# Editing a minibinder against a Bacteroidales S24/S26 family peptidase

The target is an S24/S26 family peptidase from Bacteroidales. Its binding site comprises a long N-terminal loop, the helix that follows it, and nearby strands.

Target sequence: MDDVNEGFPAGGDASGCGSLVLDNDEFFGQVSSLLAAGQRVTLRAQGNSMFPFIAGGRDSVVLQGARGAAVGDIVLARVPGLGYVVHRVYRVGGGWLLLMGDGNLHRTERCRACDVVGCVVRIVRGRRVVDCSSPAERMLAACWRVLLPVRRYLLWVARRCAAMAGN

Starting binder, 74 residues: QKNYIEGYDGDELYKFEFKRYKGKIRIAKAKPGSDKAFLLRDENGNILEFDTLSEAIKYLEENFKVILAAFNFV

Predicted complex (target, then binder):
Amino acid sequence: MDDVNEGFPAGGDASGCGSLVLDNDEFFGQVSSLLAAGQRVTLRAQGNSMFPFIAGGRDSVVLQGARGAAVGDIVLARVPGLGYVVHRVYRVGGGWLLLMGDGNLHRTERCRACDVVGCVVRIVRGRRVVDCSSPAERMLAACWRVLLPVRRYLLWVARRCAAMAGN
Amino acid sequence: QKNYIEGYDGDELYKFEFKRYKGKIRIAKAKPGSDKAFLLRDENGNILEFDTLSEAIKYLEENFKVILAAFNFV
């Protein structure tokens, strides 16, 4: 059985070495370790659970180690029974957080504050950089949270605008 | 589809893969579209080796403008 590494060449001076496979738990475990050591980490967005604030295939996010999580923050968290997610803090309680993807209408994830391993501080869109701590971005996040009852319609509009811009 | 690491060396984007060799971790770098990959070496020409994956990833973060790509966030 040949283990073909799709999209990575087998030639050159690396041919005598075995490939190390990165599953999600190992991958995010290493990301978590870097963040805990004070390193910033850039992740390429590949899903759309945080649309419209983060779009897969277009955006990257810059993560920093967790210093606490407040409503409106976007966090990397290890959710018990589910794994790692990058979602927005929707509610904070006594020692727990409720997370929700911006593109979700109903699904939420519950975790402890200690399960948060990092926070998104910047969104990189080509040459444009969005500062997640800016007053404008914080206001947009607050509006998005408050407007949850009509989010279905807001997402419809946002998806159509994104499709037109991709022309 | 699998998790991968890309990084810029100057203006060029490269793809990186971790390699295991005799209990050590090495890093291979490949330019998109190339049929060859090359191991990262220090300034003296010695192949870079790491004891842990965390150390290898930290090296990439420090020396290449790294973008980590994970398939499927839950």

All structures and outcomes here are computed predictions, and none is measured. Each round edits the template, meaning the best design so far, and is judged against it.

## The binder's C-terminal loop and second strand

Round 1 puts proline in place of binder Ala70, and the expectation is that binding weakens. In the template, this loop alanine rests against Phe27 and Phe28 of the target helix, and its backbone hydrogen-bonds to target Gln46. The variant has no reliably predicted binding position, so there are no new contacts to explain the loss. The template keeps Ala70.

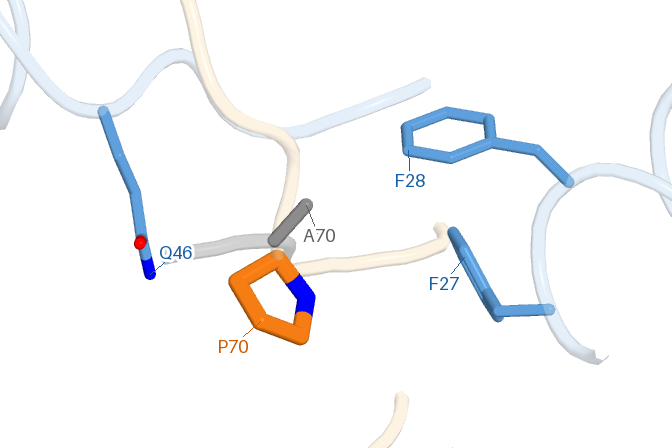
Proline in place of binder Ala70 near target Phe27, Phe28 and Gln46, with the old side chain gray, the new one orange and target residues blue. The close-ups each come from a single predicted structure, whose polar contacts are dashed; some don't hold up in repeat predictions, and the text doesn't count them.

If tryptophan goes in place of binder Phe18, as in round 2, binding is predicted to weaken. Phe18, on the second strand, pairs its backbone with target Leu20 and lays its ring against Leu20 and Leu22. With tryptophan, the modelled complex becomes uncertain. The larger ring may fit these leucines poorly despite being hydrophobic, and the edit is dropped.

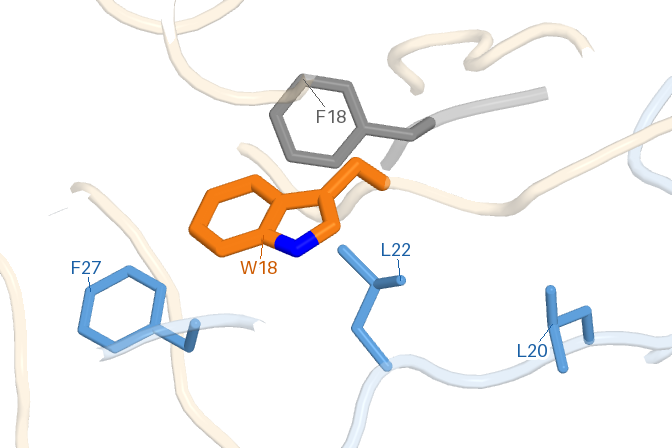
Tryptophan in place of binder Phe18, with target Leu20, Leu22 and Phe27.

Round 3, lysine in place of binder Phe71, against the template: better predicted binding. Both the old and new loop residues only graze target Asn24 and Gln46. The gains lie elsewhere, as binder Glu17 hydrogen-bonds to the backbone of target Gly11, while binder Lys19 meets target Phe8 and bonds to the backbone of Gly12. Lysine may suit a largely exposed position better than a hydrophobic ring, though the local contacts do not explain these distant changes. Lys71 enters the template.

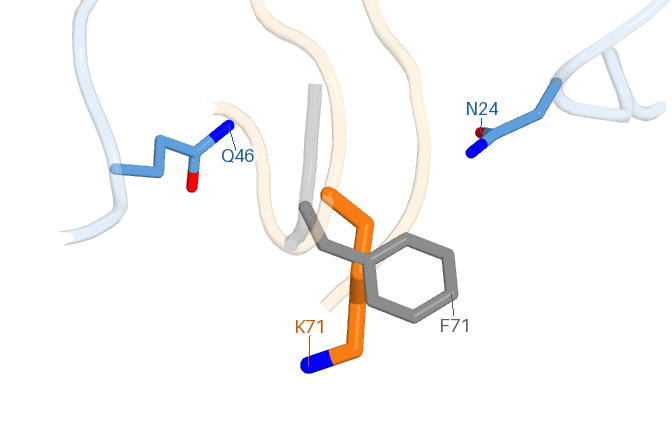
Lysine in place of binder Phe71, with target Asn24 and Gln46.

## Along the target's N-terminal loop

When it comes to tyrosine in place of binder Lys19, in round 4, modelled binding gets worse. This second-strand lysine touches target Phe8, Cys17 and Ser19, and hydrogen-bonds to Ser19 and the Gly12 backbone. Tyrosine lies against target Phe8, Gly18 and Ser19 but makes neither bond. Elsewhere, binder Leu39 and Arg41 engage target Asp3, while Arg41 leaves target Val4 and binder Phe73 leaves target Phe28. A flexible chain ending in an amine probably reaches the loop's oxygen atoms more easily than a rigid ring can. Lys19 stays.

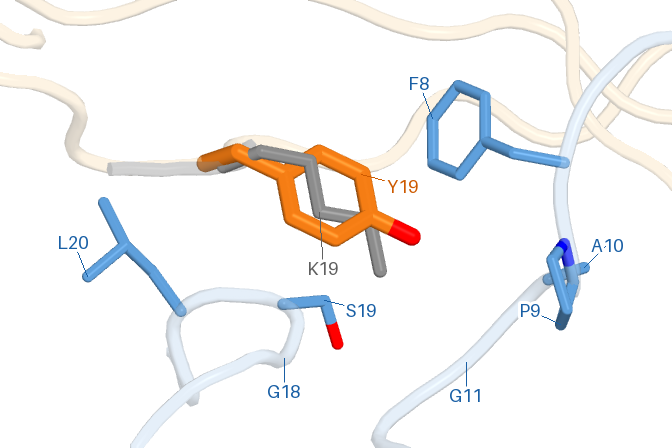
Tyrosine in place of binder Lys19, with target loop residues including Phe8, Gly18 and Ser19.

In round 5, glutamate in place of binder Arg41 is about neutral for predicted affinity. The arginine sits in a loop against target Val4, whereas glutamate contacts and hydrogen-bonds to target Asn5. Binder Arg26 gains a salt bridge to target Asp3, and binder Lys36 and Leu39 find new partners in the same target loop. Meanwhile, the hydrogen bonds from binder Glu17 to target Gly11 and from binder Ala70 to target Gln46 disappear. The exchanges seem to cancel, and the template is unchanged.

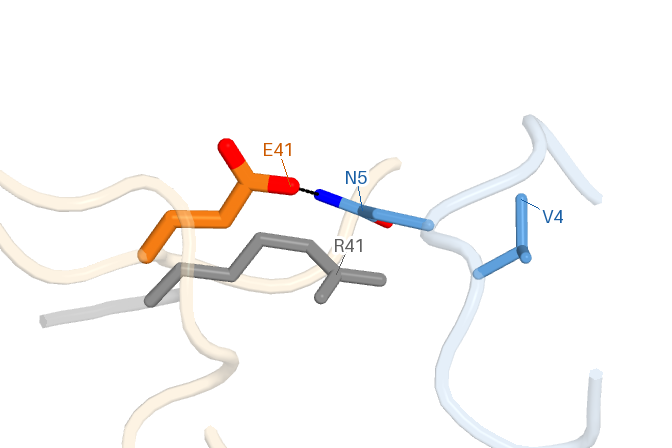
Glutamate in place of binder Arg41, with target Val4 and Asn5.

## Side chains along the paired backbones

Round 6 puts aspartate in place of binder Leu68, and the predicted outcome is a large loss of affinity. Leu68, on the fourth strand, makes backbone hydrogen bonds with target Thr42 and Arg44, while its side chain nestles among target Phe27, Val41 and Leu43. The variant cannot be placed on the target with confidence. A likely reason is the cost of stripping water from a charged group to bury it in a hydrophobic patch. Leu68 is retained.

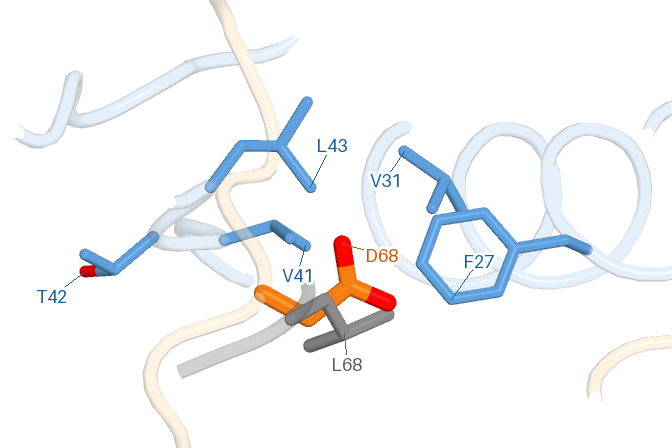
Aspartate in place of binder Leu68, overlaid on the template's pose, with target Phe27, Val31, Val41, Thr42 and Leu43.

For round 7, the expectation is that isoleucine in place of binder Phe18 weakens binding. The template's contacts with target Leu20 and Leu22 give way to a complex with no dependable arrangement. Isoleucine is hydrophobic and generally suits strands, but it is shorter and branched. Since tryptophan also fares worse, this position appears to favor phenylalanine's particular size and shape, and Phe18 stays.

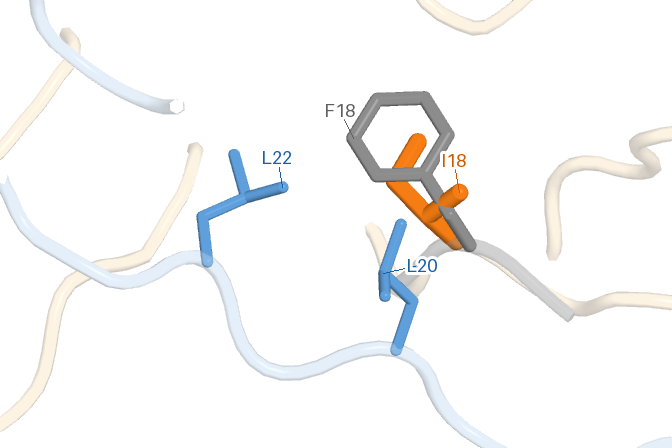
Isoleucine in place of binder Phe18, with target Leu20 and Leu22.

## Around target Phe27 and Arg44

If glutamine is introduced in place of binder Asn3, as in round 8, binding is predicted to weaken sharply. From its loop, Asn3 hydrogen-bonds to target Asn24 and the Leu22 backbone, and leans on Phe27. The glutamine variant yields no trustworthy bound structure. It offers the same amide on a chain one carbon longer, which suggests that these bonds depend on exact reach. The edit is discarded.

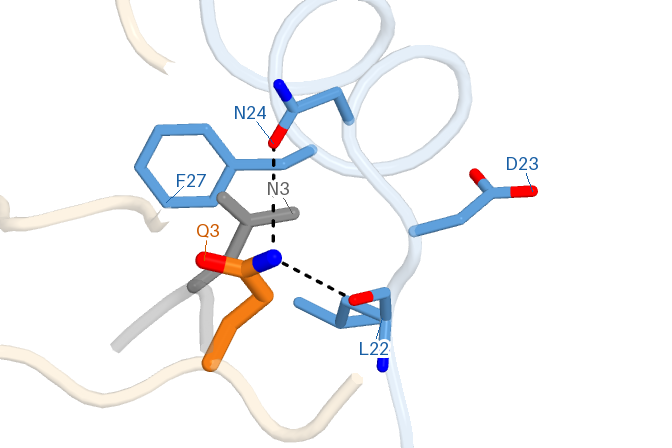
Glutamine in place of binder Asn3, with target Leu22, Asp23, Asn24 and Phe27.

Round 9, leucine in place of binder Ala69, compared with the template: worse predicted binding. The alanine sits on the fourth strand against target Arg44. With leucine, the binder's placement is uncertain, and the contacts leave the cause unexplained. Ala69 remains.

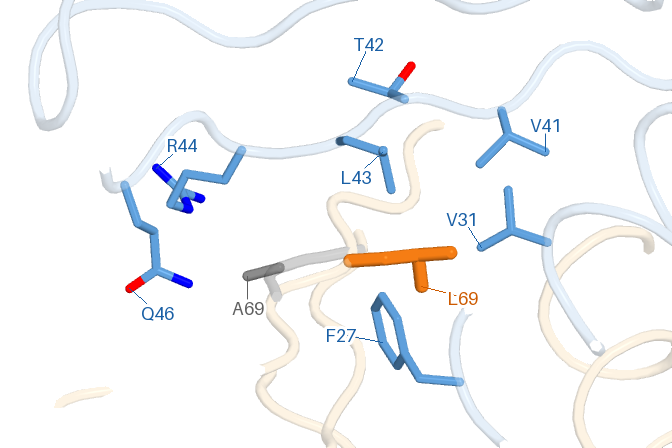
Leucine in place of binder Ala69, overlaid on the template's pose, with target residues including Phe27, Arg44 and Gln46.

As for tyrosine in place of binder Ala69, in round 10, computed binding stays about where it is. Tyrosine touches target Arg44 as alanine does, and the backbone of binder Ser54 gains a hydrogen bond to target Gln30. However, binder Glu6 loses its salt bridge to target Arg44, and binder Glu17 and Arg41 lose their contacts with target Gly11 and Val4, respectively. Because this large ring is tolerated, bulk alone cannot explain the leucine result. The edit is not carried forward.

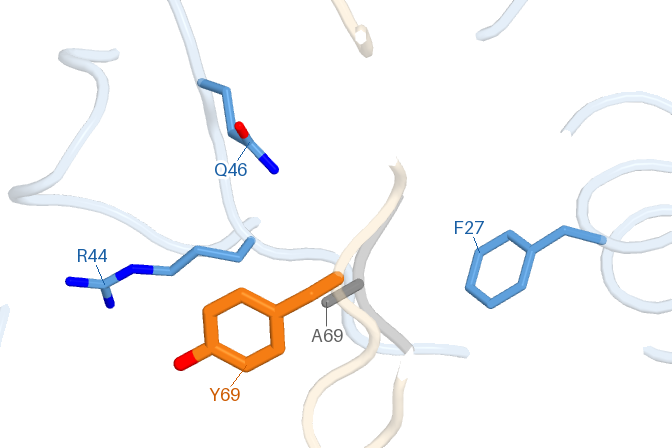
Tyrosine in place of binder Ala69, with target Phe27, Arg44 and Gln46.

In round 11, glutamine in place of binder Ile5 greatly reduces predicted affinity. Ile5, on the first strand, only brushes target Phe27, yet the variant has no convincing position on the target. So faint a contact does not account for the loss. The isoleucine may support the binder's own fold or help shield the hydrophobic interface, jobs that a polar amide would do poorly. Ile5 stays.

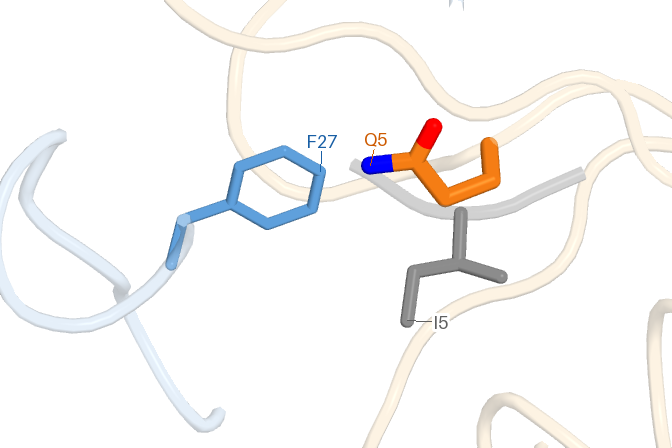
Glutamine in place of binder Ile5, with target Phe27.

Round 12 puts proline in place of binder Ala70 on the current template, and the predicted outcome is a large gain of affinity. Proline preserves alanine's contacts with target Phe27 and Phe28 and its backbone hydrogen bond to Gln46. In addition, binder Ile5 reaches target Leu22, binder Phe73 meets target Gln46, and binder Val74 pairs its backbone with target Tyr84.

The same edit loses in round 1, and the only difference between the two templates is binder Lys71. Proline restricts backbone motion and may hold this loop in a useful shape, but the predicted benefit appears with lysine next door and not with phenylalanine. Pro70 joins the template.

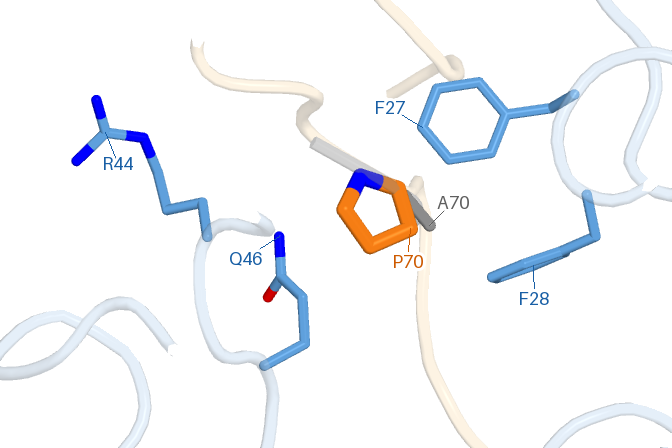
Proline in place of binder Ala70, with target Phe27, Phe28, Arg44 and Gln46.

## At target Phe8, Leu34 and Thr42

The expectation for round 13 is that valine in place of binder Ala28 leaves binding essentially unchanged. Either side chain on the third strand touches target Phe8. Binder Leu39 and Arg41 pick up target Asp3, while binder Glu17 loses its bond to target Gly11 and binder Lys19 moves off target Phe8. The target loop seems to accommodate valine by trading contacts, and the template keeps Ala28.

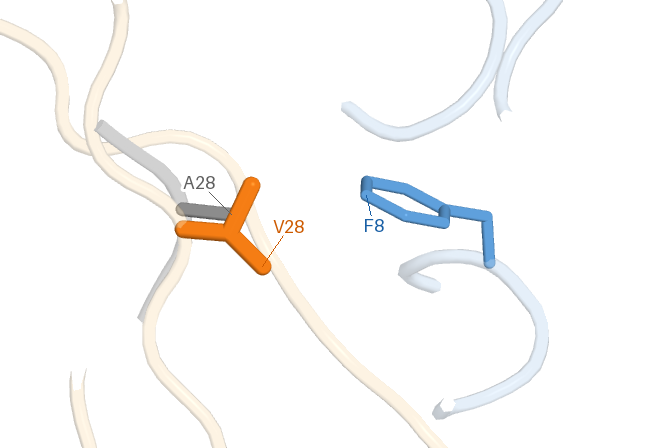
Valine in place of binder Ala28, with target Phe8.

If methionine goes in place of binder Glu61, as in round 14, binding is predicted to improve. Both residues reach from the binder's helix to target Leu34. With the partner unchanged, the gain plausibly comes from chemistry, since a flexible nonpolar side chain suits a leucine surface better than a carboxylate does. Met61 is carried forward.

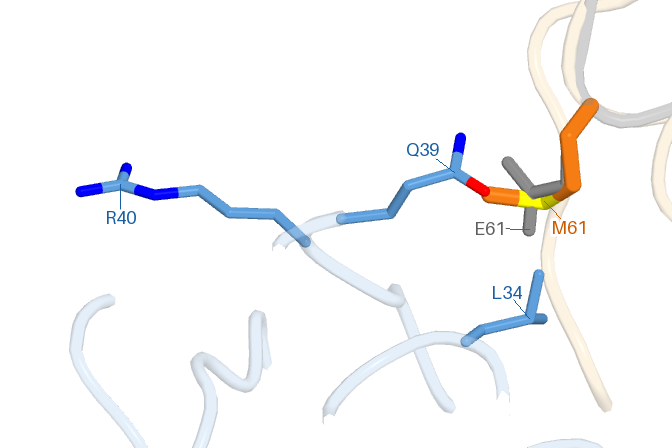
Methionine in place of binder Glu61, with target Leu34, Gln39 and Arg40.

Round 15, aspartate in place of binder Ile67, against the template: far worse predicted binding. The isoleucine lies on the fourth strand across target Thr42 and Arg44. Aspartate forms a salt bridge with Arg44 but loses Thr42, and the binder shifts. Some contacts appear, including binder Ile57 against target Phe27, but binder Asn3 loses its hydrogen bond to target Asn24 and its packing against Leu22 and Phe27. Aspartate generally suits strands poorly and may unsettle this one, at a cost the salt bridge does not repay. Ile67 stays.

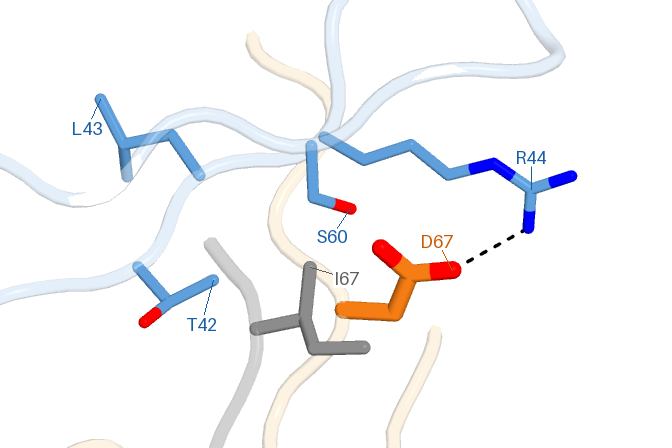
Aspartate in place of binder Ile67, with target Thr42, Leu43, Arg44 and Ser60.

## The whole interface

The best design is the template from round 14, which carries Met61, Pro70 and Lys71. Its modelled interface is confident, and it is predicted to bind far better than the starting design.

Final binder sequence: QKNYIEGYDGDELYKFEFKRYKGKIRIAKAKPGSDKAFLLRDENGNILEFDTLSEAIKYLMENFKVILAPKNFV

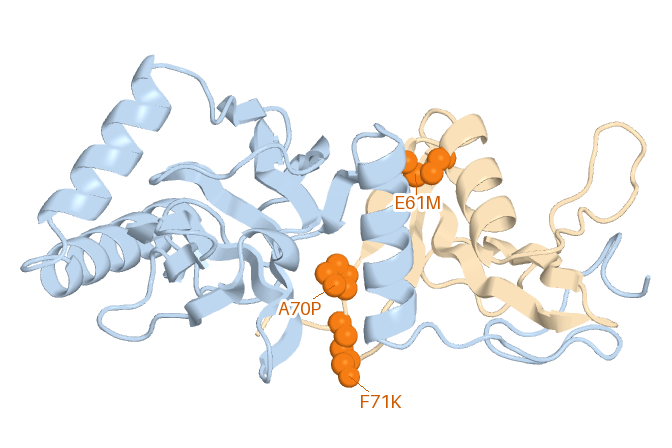
The final complex, with the target pale blue, the binder pale orange and the side chains that differ from the start as orange spheres.

The predictions favor a binder that pairs its backbone with target Gly18, Leu20, Thr42 and Arg44 and covers the neighboring hydrophobic surface. On the binder, that means phenylalanine at 18, leucine at 68 against target Phe27, isoleucine at 5 and 67, and nonpolar methionine at 61 against target Leu34. Proline at 70 is favored against target Phe27 and Phe28 when lysine occupies 71. The preferred polar contacts come from the short amide of binder Asn3 and the long, flexible side chain of binder Lys19.

The predictions disfavor aspartate at binder positions 67 and 68, glutamine at 3 and 5, tryptophan or isoleucine at 18, tyrosine at 19, and leucine at 69. Valine at 28, glutamate at 41 and tyrosine at 69 are tolerated without benefit. A new salt bridge alone is a poor guide here, since new ones appear in variants whose predicted binding is unchanged or weaker.